Researcher: The site includes a histidine, the residue that carries the phosphate in Hpt signalling domains. Our target is an Hpt domain-containing protein from Kiloniella, possibly just one domain of it, and our binder is a nanobody, numbered sequentially.

Target: MTNIPDETGMPIGSEEEYELMKSQIGDEVIVELIGMAPDTINTQIDKIKEGLSSGDSDLIYQAAHTIKGSASSMFALRLAENAKIMESHSKDLSAAGDYLPTLIQTTEETITWWNNKLSS

Starting nanobody: DVQLVESGGGLVQPGGSLRLSCAASGRDFKNITSGWFRQAPGKEREFVVAISGSYIRDDAVSLEGRFTISRDNAKNTVYLQINSLRPEDTAVYYCASTDGFFLQFLNVEGGYDYWGQGTLVTVSS

Backbone model:
């Protein structure tokens, strides 16, 4: 599949928002949440793939919606925007399928960004 | 597929305590984020407390620290401990959940994908 260029203009993540939340809820809690985030996102990516394979637009919508909220909560600005775009494509299986490589690419870059937060 | 079932409601005296339970079931449902809401007669449903991972958000000012959320991951169950019950706590209590993180939306209904049917708590006057 051909990768679609990222046209959102968003940075991968927000260092400022991360540091603010870390100061509000504590280091141990934020590290735990970030540690859970990759598995949470990848589970939803798998559901999007399942929805594309079965023609289940509602499954695609719900999985993309969950990625959007989770990415926003974990300071992943670009992934949140990509997930919003996938969510908007959920009723058009061709468009959703065409966008999936972009969503996966941003997911991989976001997981790298999160992993850099977990330990020095 | 995902079901949330509240239990533990009932009639109690002022000053008493109750522990509400919300048991979640569903294939591949992790129950990452759970919240409690309540709806008193004639009022809109309002946020009580939520948990996401180990992070807890509550309305401690309005509820005066009387409501405590906890979770038992082995049982896939979330609890609401309600202490020092007052007549104004009379409401239907709903649990809500989602399989993701919604930290900015923990206190709004739109942050949750699944809802229980509610359990009634009545505090006698």
């Amino acid at each position: 599949m051909t990768n679609i260029p990222d046209e959102t203009g968003m940075p991968i993540g927000s260092e400022e928002e991360y540091e603010l939340m870390k100061s509000q809820i504590g280091d141990e809690v934020i590290v735990e949440l970030i540690g859970m985030a990759p598995d949470t996102i990848n589970t939803q990516i798998d559901k999007i793939k399942e929805g594309l394979s079965s023609g289940d637009s509602d499954l695609i919508y719900q999985a993309a919606h969950t990625i959007k909220g989770s990415a926003s909560s974990m300071f992943a600005l670009r992934l949140a925007e990509n997930a919003k775009i996938m969510e908007s494509h959920s009723k058009d299986l061709s468009a959703a399928g065409d966008y999936l490589p972009t969503l996966i690419q941003t997911t991989e870059e976001t997981i790298t960004w999160w992993n850099n937060k977990l330990s020095s | 597929d995902v079901q949330l079932v509240e239990s533990g409601g009932g009639l109690v005296q002022p000053g008493g305590s109750l522990r509400l339970s919300c048991a979640a079931s569903g294939r591949d449902f992790k129950n990452i984020t759970s919240g409690w809401f309540r709806q008193a007669p004639g009022k809109e449903r309002e946020f009580v407390v939520a948990i996401s991972g180990s992070y807890i958000r509550d309305d401690a000012v309005s509820l005066e620290g009387r409501f405590t959320i906890s979770r038992d991951n082995a049982k896939n169950t979330v609890y609401l401990q309600i202490n020092s019950l007052r007549p104004e706590d009379t409401a239907v209590y709903y649990c809500a959940s989602t399989d993701g993180f919604f930290l900015q939306f923990l206190n709004v209904e739109g942050g949750y994908d699944y809802w229980g049917q509610g359990t009634l708590v009545t505090v006698s006057s």

How do they meet?

Modeller: Every structure and binding verdict here comes from prediction, with nothing measured. The site is mostly helical. In the binder's CDR3, F101 and L103 lie against a nonpolar patch around target L33, F102 sits by target H65 and G69, and D99 forms a salt bridge with target K47. CDR2 contributes S54 and Y55. Each round is compared with the parent, the best design so far.

Researcher: What does S54W do?

Modeller: Predicted binding is weaker. Binder S54 hydrogen-bonds to target E32 through both backbone and side chain, whereas the tryptophan variant has no reliable pose. A bulky ring without the hydroxyl probably suits that carboxylate poorly.

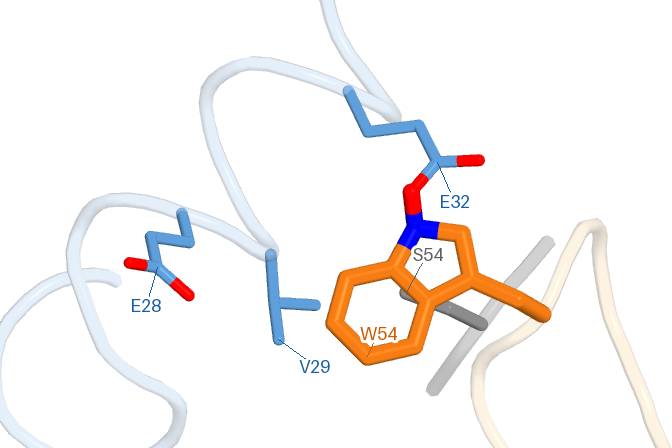
S54W beside target E28, V29 and E32, with the old side chain gray, the new one orange and target residues blue. Here and below, any dashes link polar atoms that lie close in one sampled model; some don't hold up in repeat predictions, and the text doesn't count them.

Researcher: And S52D with G53S?

Modeller: The pair is predicted to be harmful. Both CDR2 residues graze target L33 in the parent, and G53 also brushes E32 and M36. The variant cannot be placed confidently. Charge near E32 or crowding at the glycine might be responsible, but the swaps aren't separated.

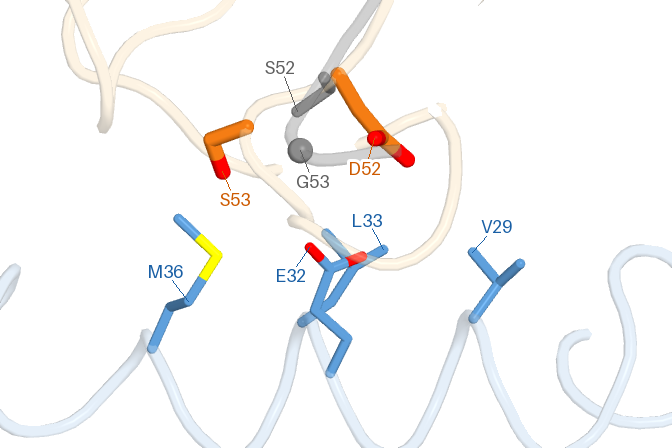
S52D and G53S, laid onto the parent's pose, near target V29, E32, L33 and M36.

Researcher: How about D99F and D113V?

Modeller: They weaken predicted binding, and the pose becomes uncertain. Phenylalanine cannot make D99's salt bridge to target K47, and valine puts a nonpolar group where D113 skims target Q62, H65 and T66. Either may be a poor match for these polar surroundings.

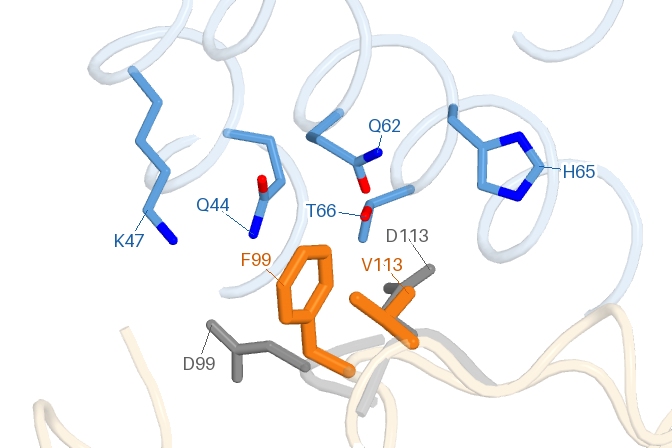
D99F and D113V, laid onto the parent's pose, with target Q44, K47, Q62, H65 and T66.

Researcher: What comes of Y55L with G110S?

Modeller: This round is predicted to be harmful. Binder Y55 rests on target I25 and V29, while G110 has no consistent contact. Leucine may cover that surface less well, or the loop may need glycine's flexibility. Without a dependable pose, the cause stays open.

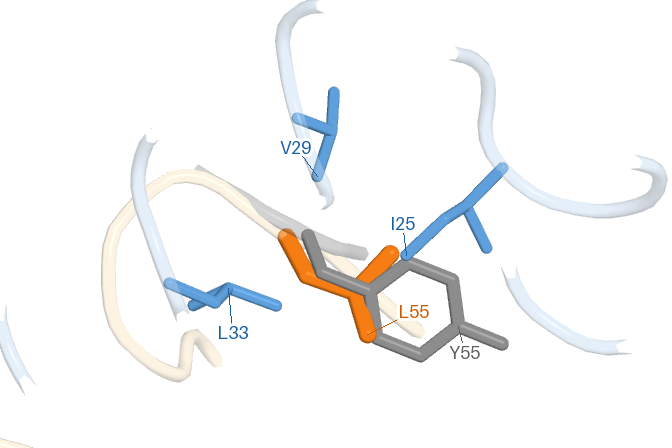
Y55L near target I25, V29 and L33.

Researcher: What about F101L?

Modeller: Predicted binding is much stronger, and this becomes the parent. F101 spreads over target L33, M36, A37, T40, S70 and M74. Leucine retains L33, A37, M74 and a backbone hydrogen bond to S70, but drops the other contacts, including a bond to S73. Binder Y55 also leaves target V29. Lost contacts don't explain a gain, though a smaller nonpolar side chain may settle between the helices more comfortably.

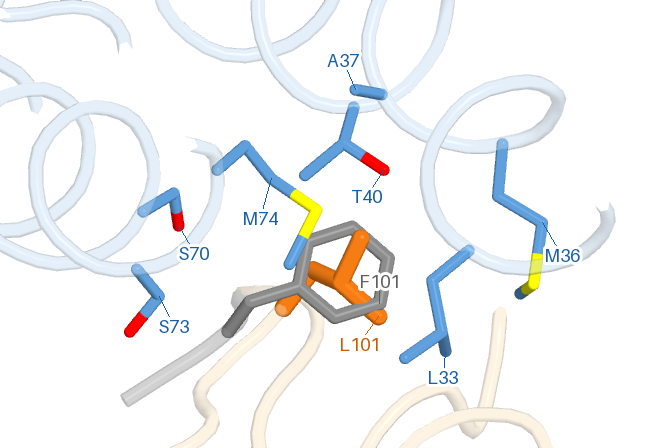
F101L among target L33, M36, A37, T40, S70, S73 and M74.

Researcher: And S52E on that parent?

Modeller: It is predicted to be harmless, with no real gain, so it isn't kept. Like serine, glutamate only grazes target L33, and it now brushes M74 too. Nearby contacts reshuffle: binder L101, for example, gains target T40 and loses L33. Position 52 seems peripheral enough to tolerate an acid.

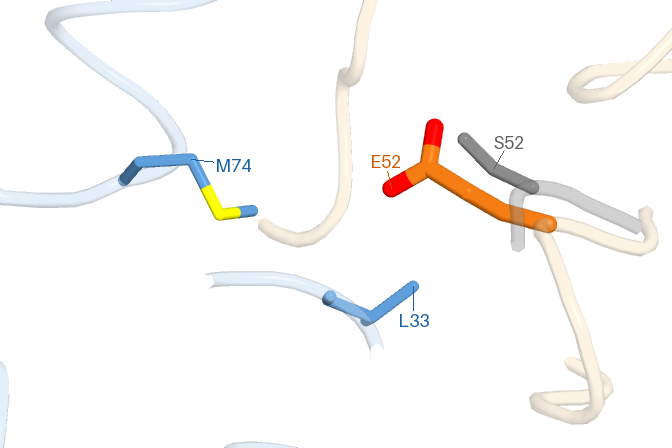
S52E beside target L33 and M74.

Researcher: What happens with F102L and Q104L?

Modeller: Together they are predicted to be helpful, and both are carried forward. Position 102 shifts from target G69 to S73. Q104 hardly reaches S73 in the parent, but L104 lies against target E17, M21, S73 and F75, and its backbone hydrogen-bonds to S73. Binder L103 gains target I25 and F75, and Y55 regains V29. Wider nonpolar coverage is a plausible reason, although neither swap can take the credit alone.

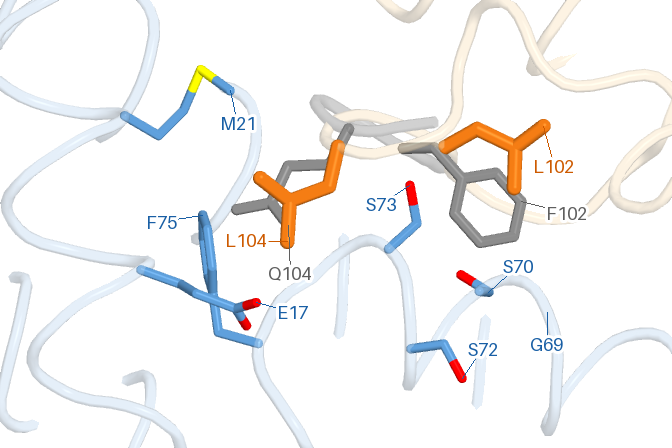
F102L and Q104L, with the old binder laid onto the new pose, near target E17, M21, G69, S70, S72, S73 and F75.

Researcher: How do S54M and L103A fare?

Modeller: Predicted binding is far weaker, and no trustworthy pose emerges. In the parent, L103 nestles among target M21, I25, L33, M74 and F75. Alanine would leave much of that space empty, while methionine lacks the hydroxyl that S54 offers target E32. Both losses could matter.

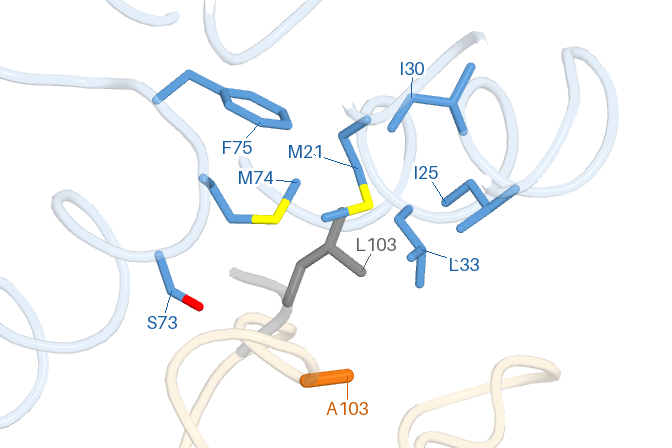
L103A, laid onto the parent's pose, among target M21, I25, I30, L33, S73, M74 and F75.

Researcher: And Y55S with L103F?

Modeller: That combination is predicted to be very harmful. Serine removes the ring that covers target I25 and V29, and phenylalanine may be too bulky for leucine's place. The variant has no settled pose, and the blame can't be divided.

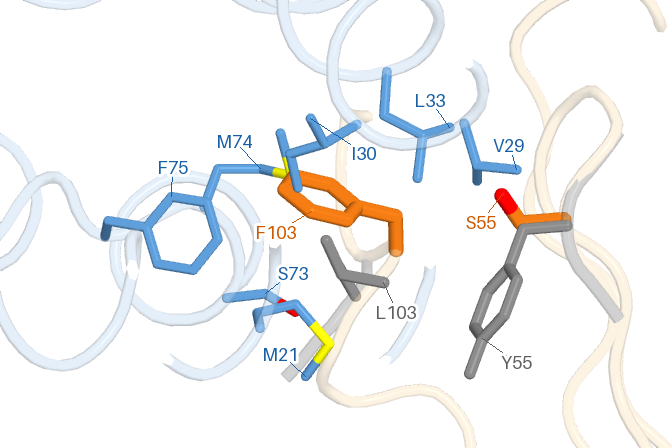
Y55S and L103F, laid onto the parent's pose, with target M21, V29, I30, L33, S73, M74 and F75.

Researcher: What does G100E do?

Modeller: It greatly weakens predicted binding. Binder G100 lightly touches target T66 and S70, and with glutamate the complex is no longer confidently modelled. A long, charged side chain probably finds too little room or water so close to the helix.

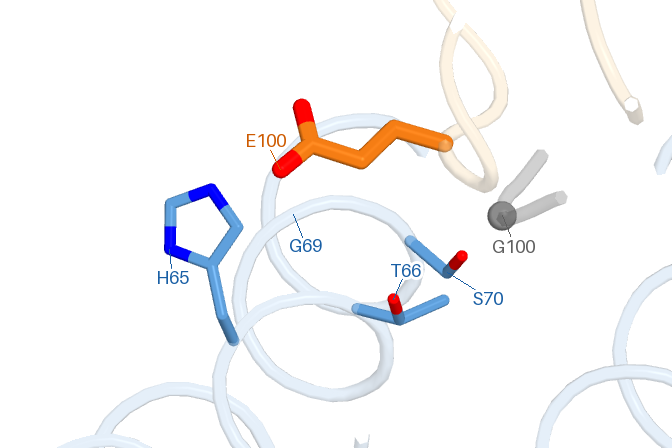
G100E near target H65, T66, G69 and S70.

Researcher: What about L102Y?

Modeller: The swap is predicted to be harmful. Leucine leans on target S73, whereas tyrosine lies on G69, as the earlier phenylalanine does. Binder L104 also loses target E17, F75 and its backbone-to-backbone bond with S73. A ring at 102 may hold the loop in a way that seats L104 less well.

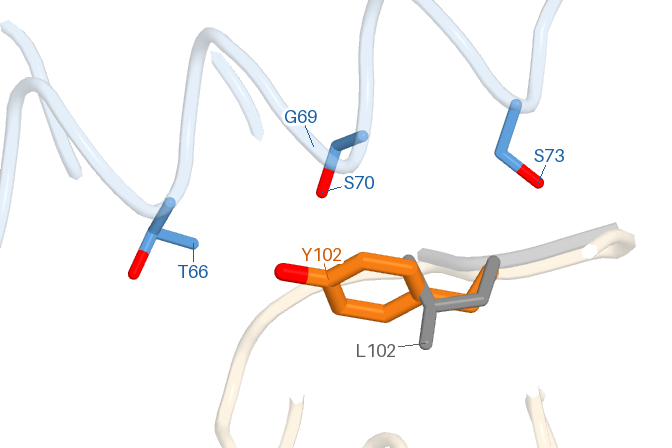
L102Y with target T66, G69, S70 and S73.

Researcher: And G110F?

Modeller: Predicted binding is essentially unchanged, so the parent stays. Glycine just brushes target H65, while phenylalanine reaches K68 and G69. Binder D28 gains a backbone bond to target K47, and binder Y114 meets target Q62. These added contacts bring no evident benefit.

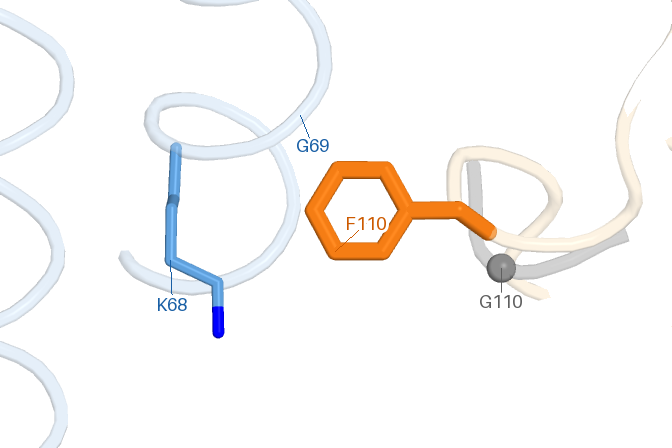
G110F beside target K68 and G69.

Researcher: How does L103V fare?

Modeller: Predicted binding is much weaker, with no convincing pose. This round isolates position 103. Valine is nonpolar too, but it is shorter and branches next to the backbone, so it probably cannot span target M21, I25, L33, M74 and F75 as leucine does. The alanine and phenylalanine rounds are consistent with a need for leucine's shape.

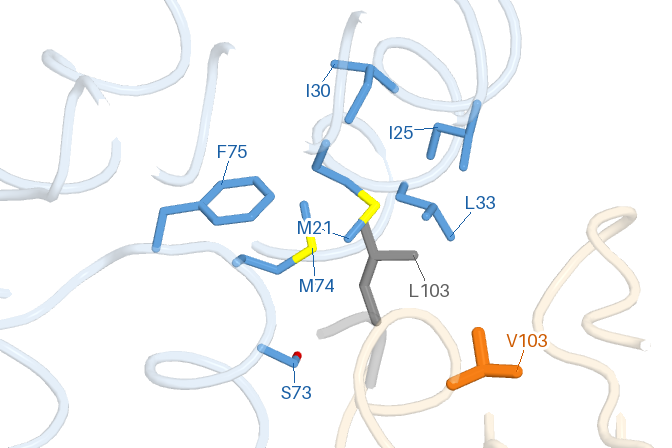
L103V among target M21, I25, I30, L33, S73, M74 and F75.

Researcher: What of D28Y with D99R?

Modeller: They are predicted to be severely harmful. In the parent, D28 of CDR1 skims target K47, and D99 pairs with K47 and hydrogen-bonds to target Q44. The swaps remove both acids and bring a positive charge toward the lysine. Repulsion is plausible, but the pose is uncertain and neither swap is isolated.

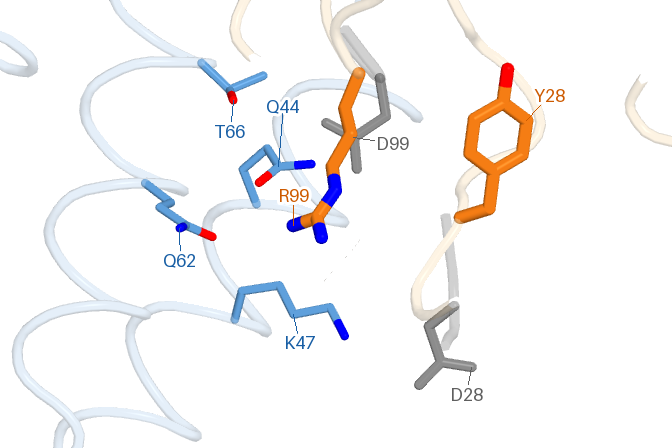
D28Y and D99R with target Q44, K47, Q62 and T66.

Researcher: And L101I?

Modeller: Predicted binding is weaker. Isoleucine keeps leucine's contacts with target L33, M36, A37 and M74 and the backbone bond to S70, and even adds T40. The contacts don't account for the decline. Branching near the backbone may fit less easily.

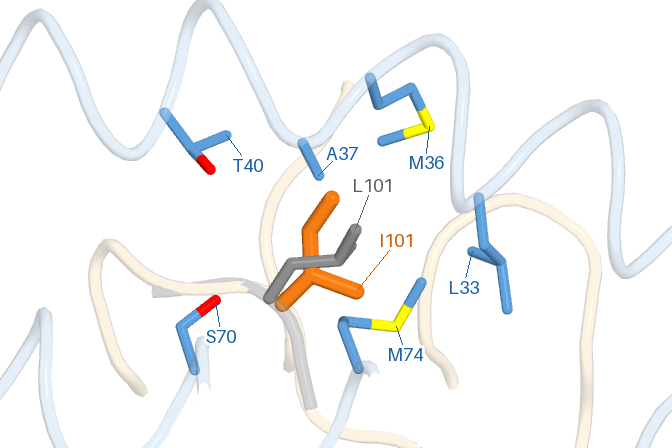
L101I among target L33, M36, A37, T40, S70 and M74.

Researcher: What does G100A do?

Modeller: It is predicted to be helpful and joins the parent. Where glycine skims target T66 and S70, alanine rests on G69. Binder D28 gains a backbone bond to target K47, and D113 a hydrogen bond to target H65. Meanwhile, D99 loses Q44 and its K47 salt bridge, and L102 leaves S73. A methyl group may fill a gap too small for glutamate, or steady the loop.

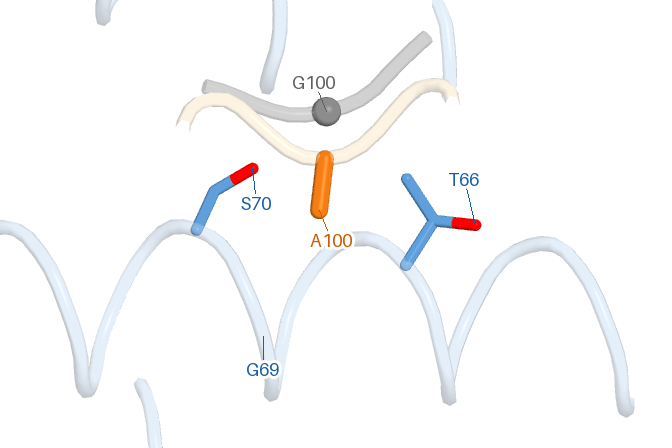
G100A near target T66, G69 and S70.

Researcher: Which design comes out best overall?

Modeller: The one carrying G100A, F101L, F102L and Q104L, all in CDR3. Its interface is confidently modelled, and its predicted binding is much stronger than the starting nanobody's.

Final nanobody: DVQLVESGGGLVQPGGSLRLSCAASGRDFKNITSGWFRQAPGKEREFVVAISGSYIRDDAVSLEGRFTISRDNAKNTVYLQINSLRPEDTAVYYCASTDALLLLFLNVEGGYDYWGQGTLVTVSS

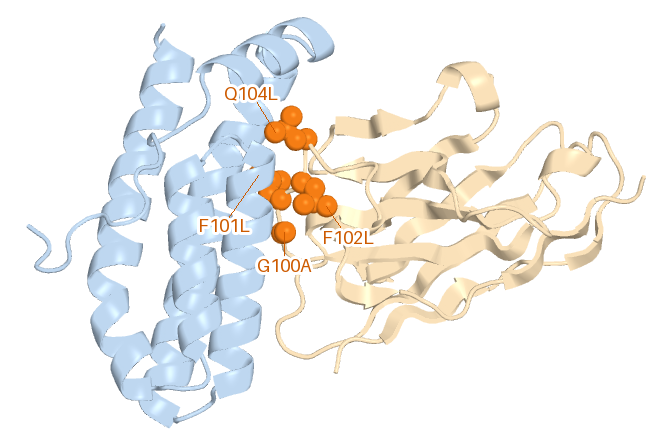
The final complex, with the target pale blue, the binder pale orange and side chains that differ from the start as orange spheres.

Researcher: So what does this target want from a binder?

Modeller: The predictions favor a leucine-rich CDR3 over its nonpolar patch. Binder L101 covers target L33, M36, A37 and M74, L103 sits among M21, I25, L33, M74 and F75, and L104 extends over M21 and F75. The evidence for leucine is clearest at 101 and 103, since the gain at 102 and 104 comes as a pair. Backbone hydrogen bonds from L101 to target S70, and from L103, L104 and F105 to target S73, hold the loop alongside.

They also favor a small alanine at 100, facing target G69, and keeping S54's hydroxyl by target E32. Y55 covers target I25, V29 and L33, and D28 and D113 meet target K47 and H65, though these positions change only in paired swaps. D99's salt bridge appears dispensable, yet both rounds replacing that acid have weaker predicted binding. Positions 52 and 110 show some tolerance.

On these predictions, avoid tryptophan at 54, glutamate at 100, phenylalanine or isoleucine at 101, tyrosine at 102 and valine at 103. Shape appears to matter more here than the number of residues touched.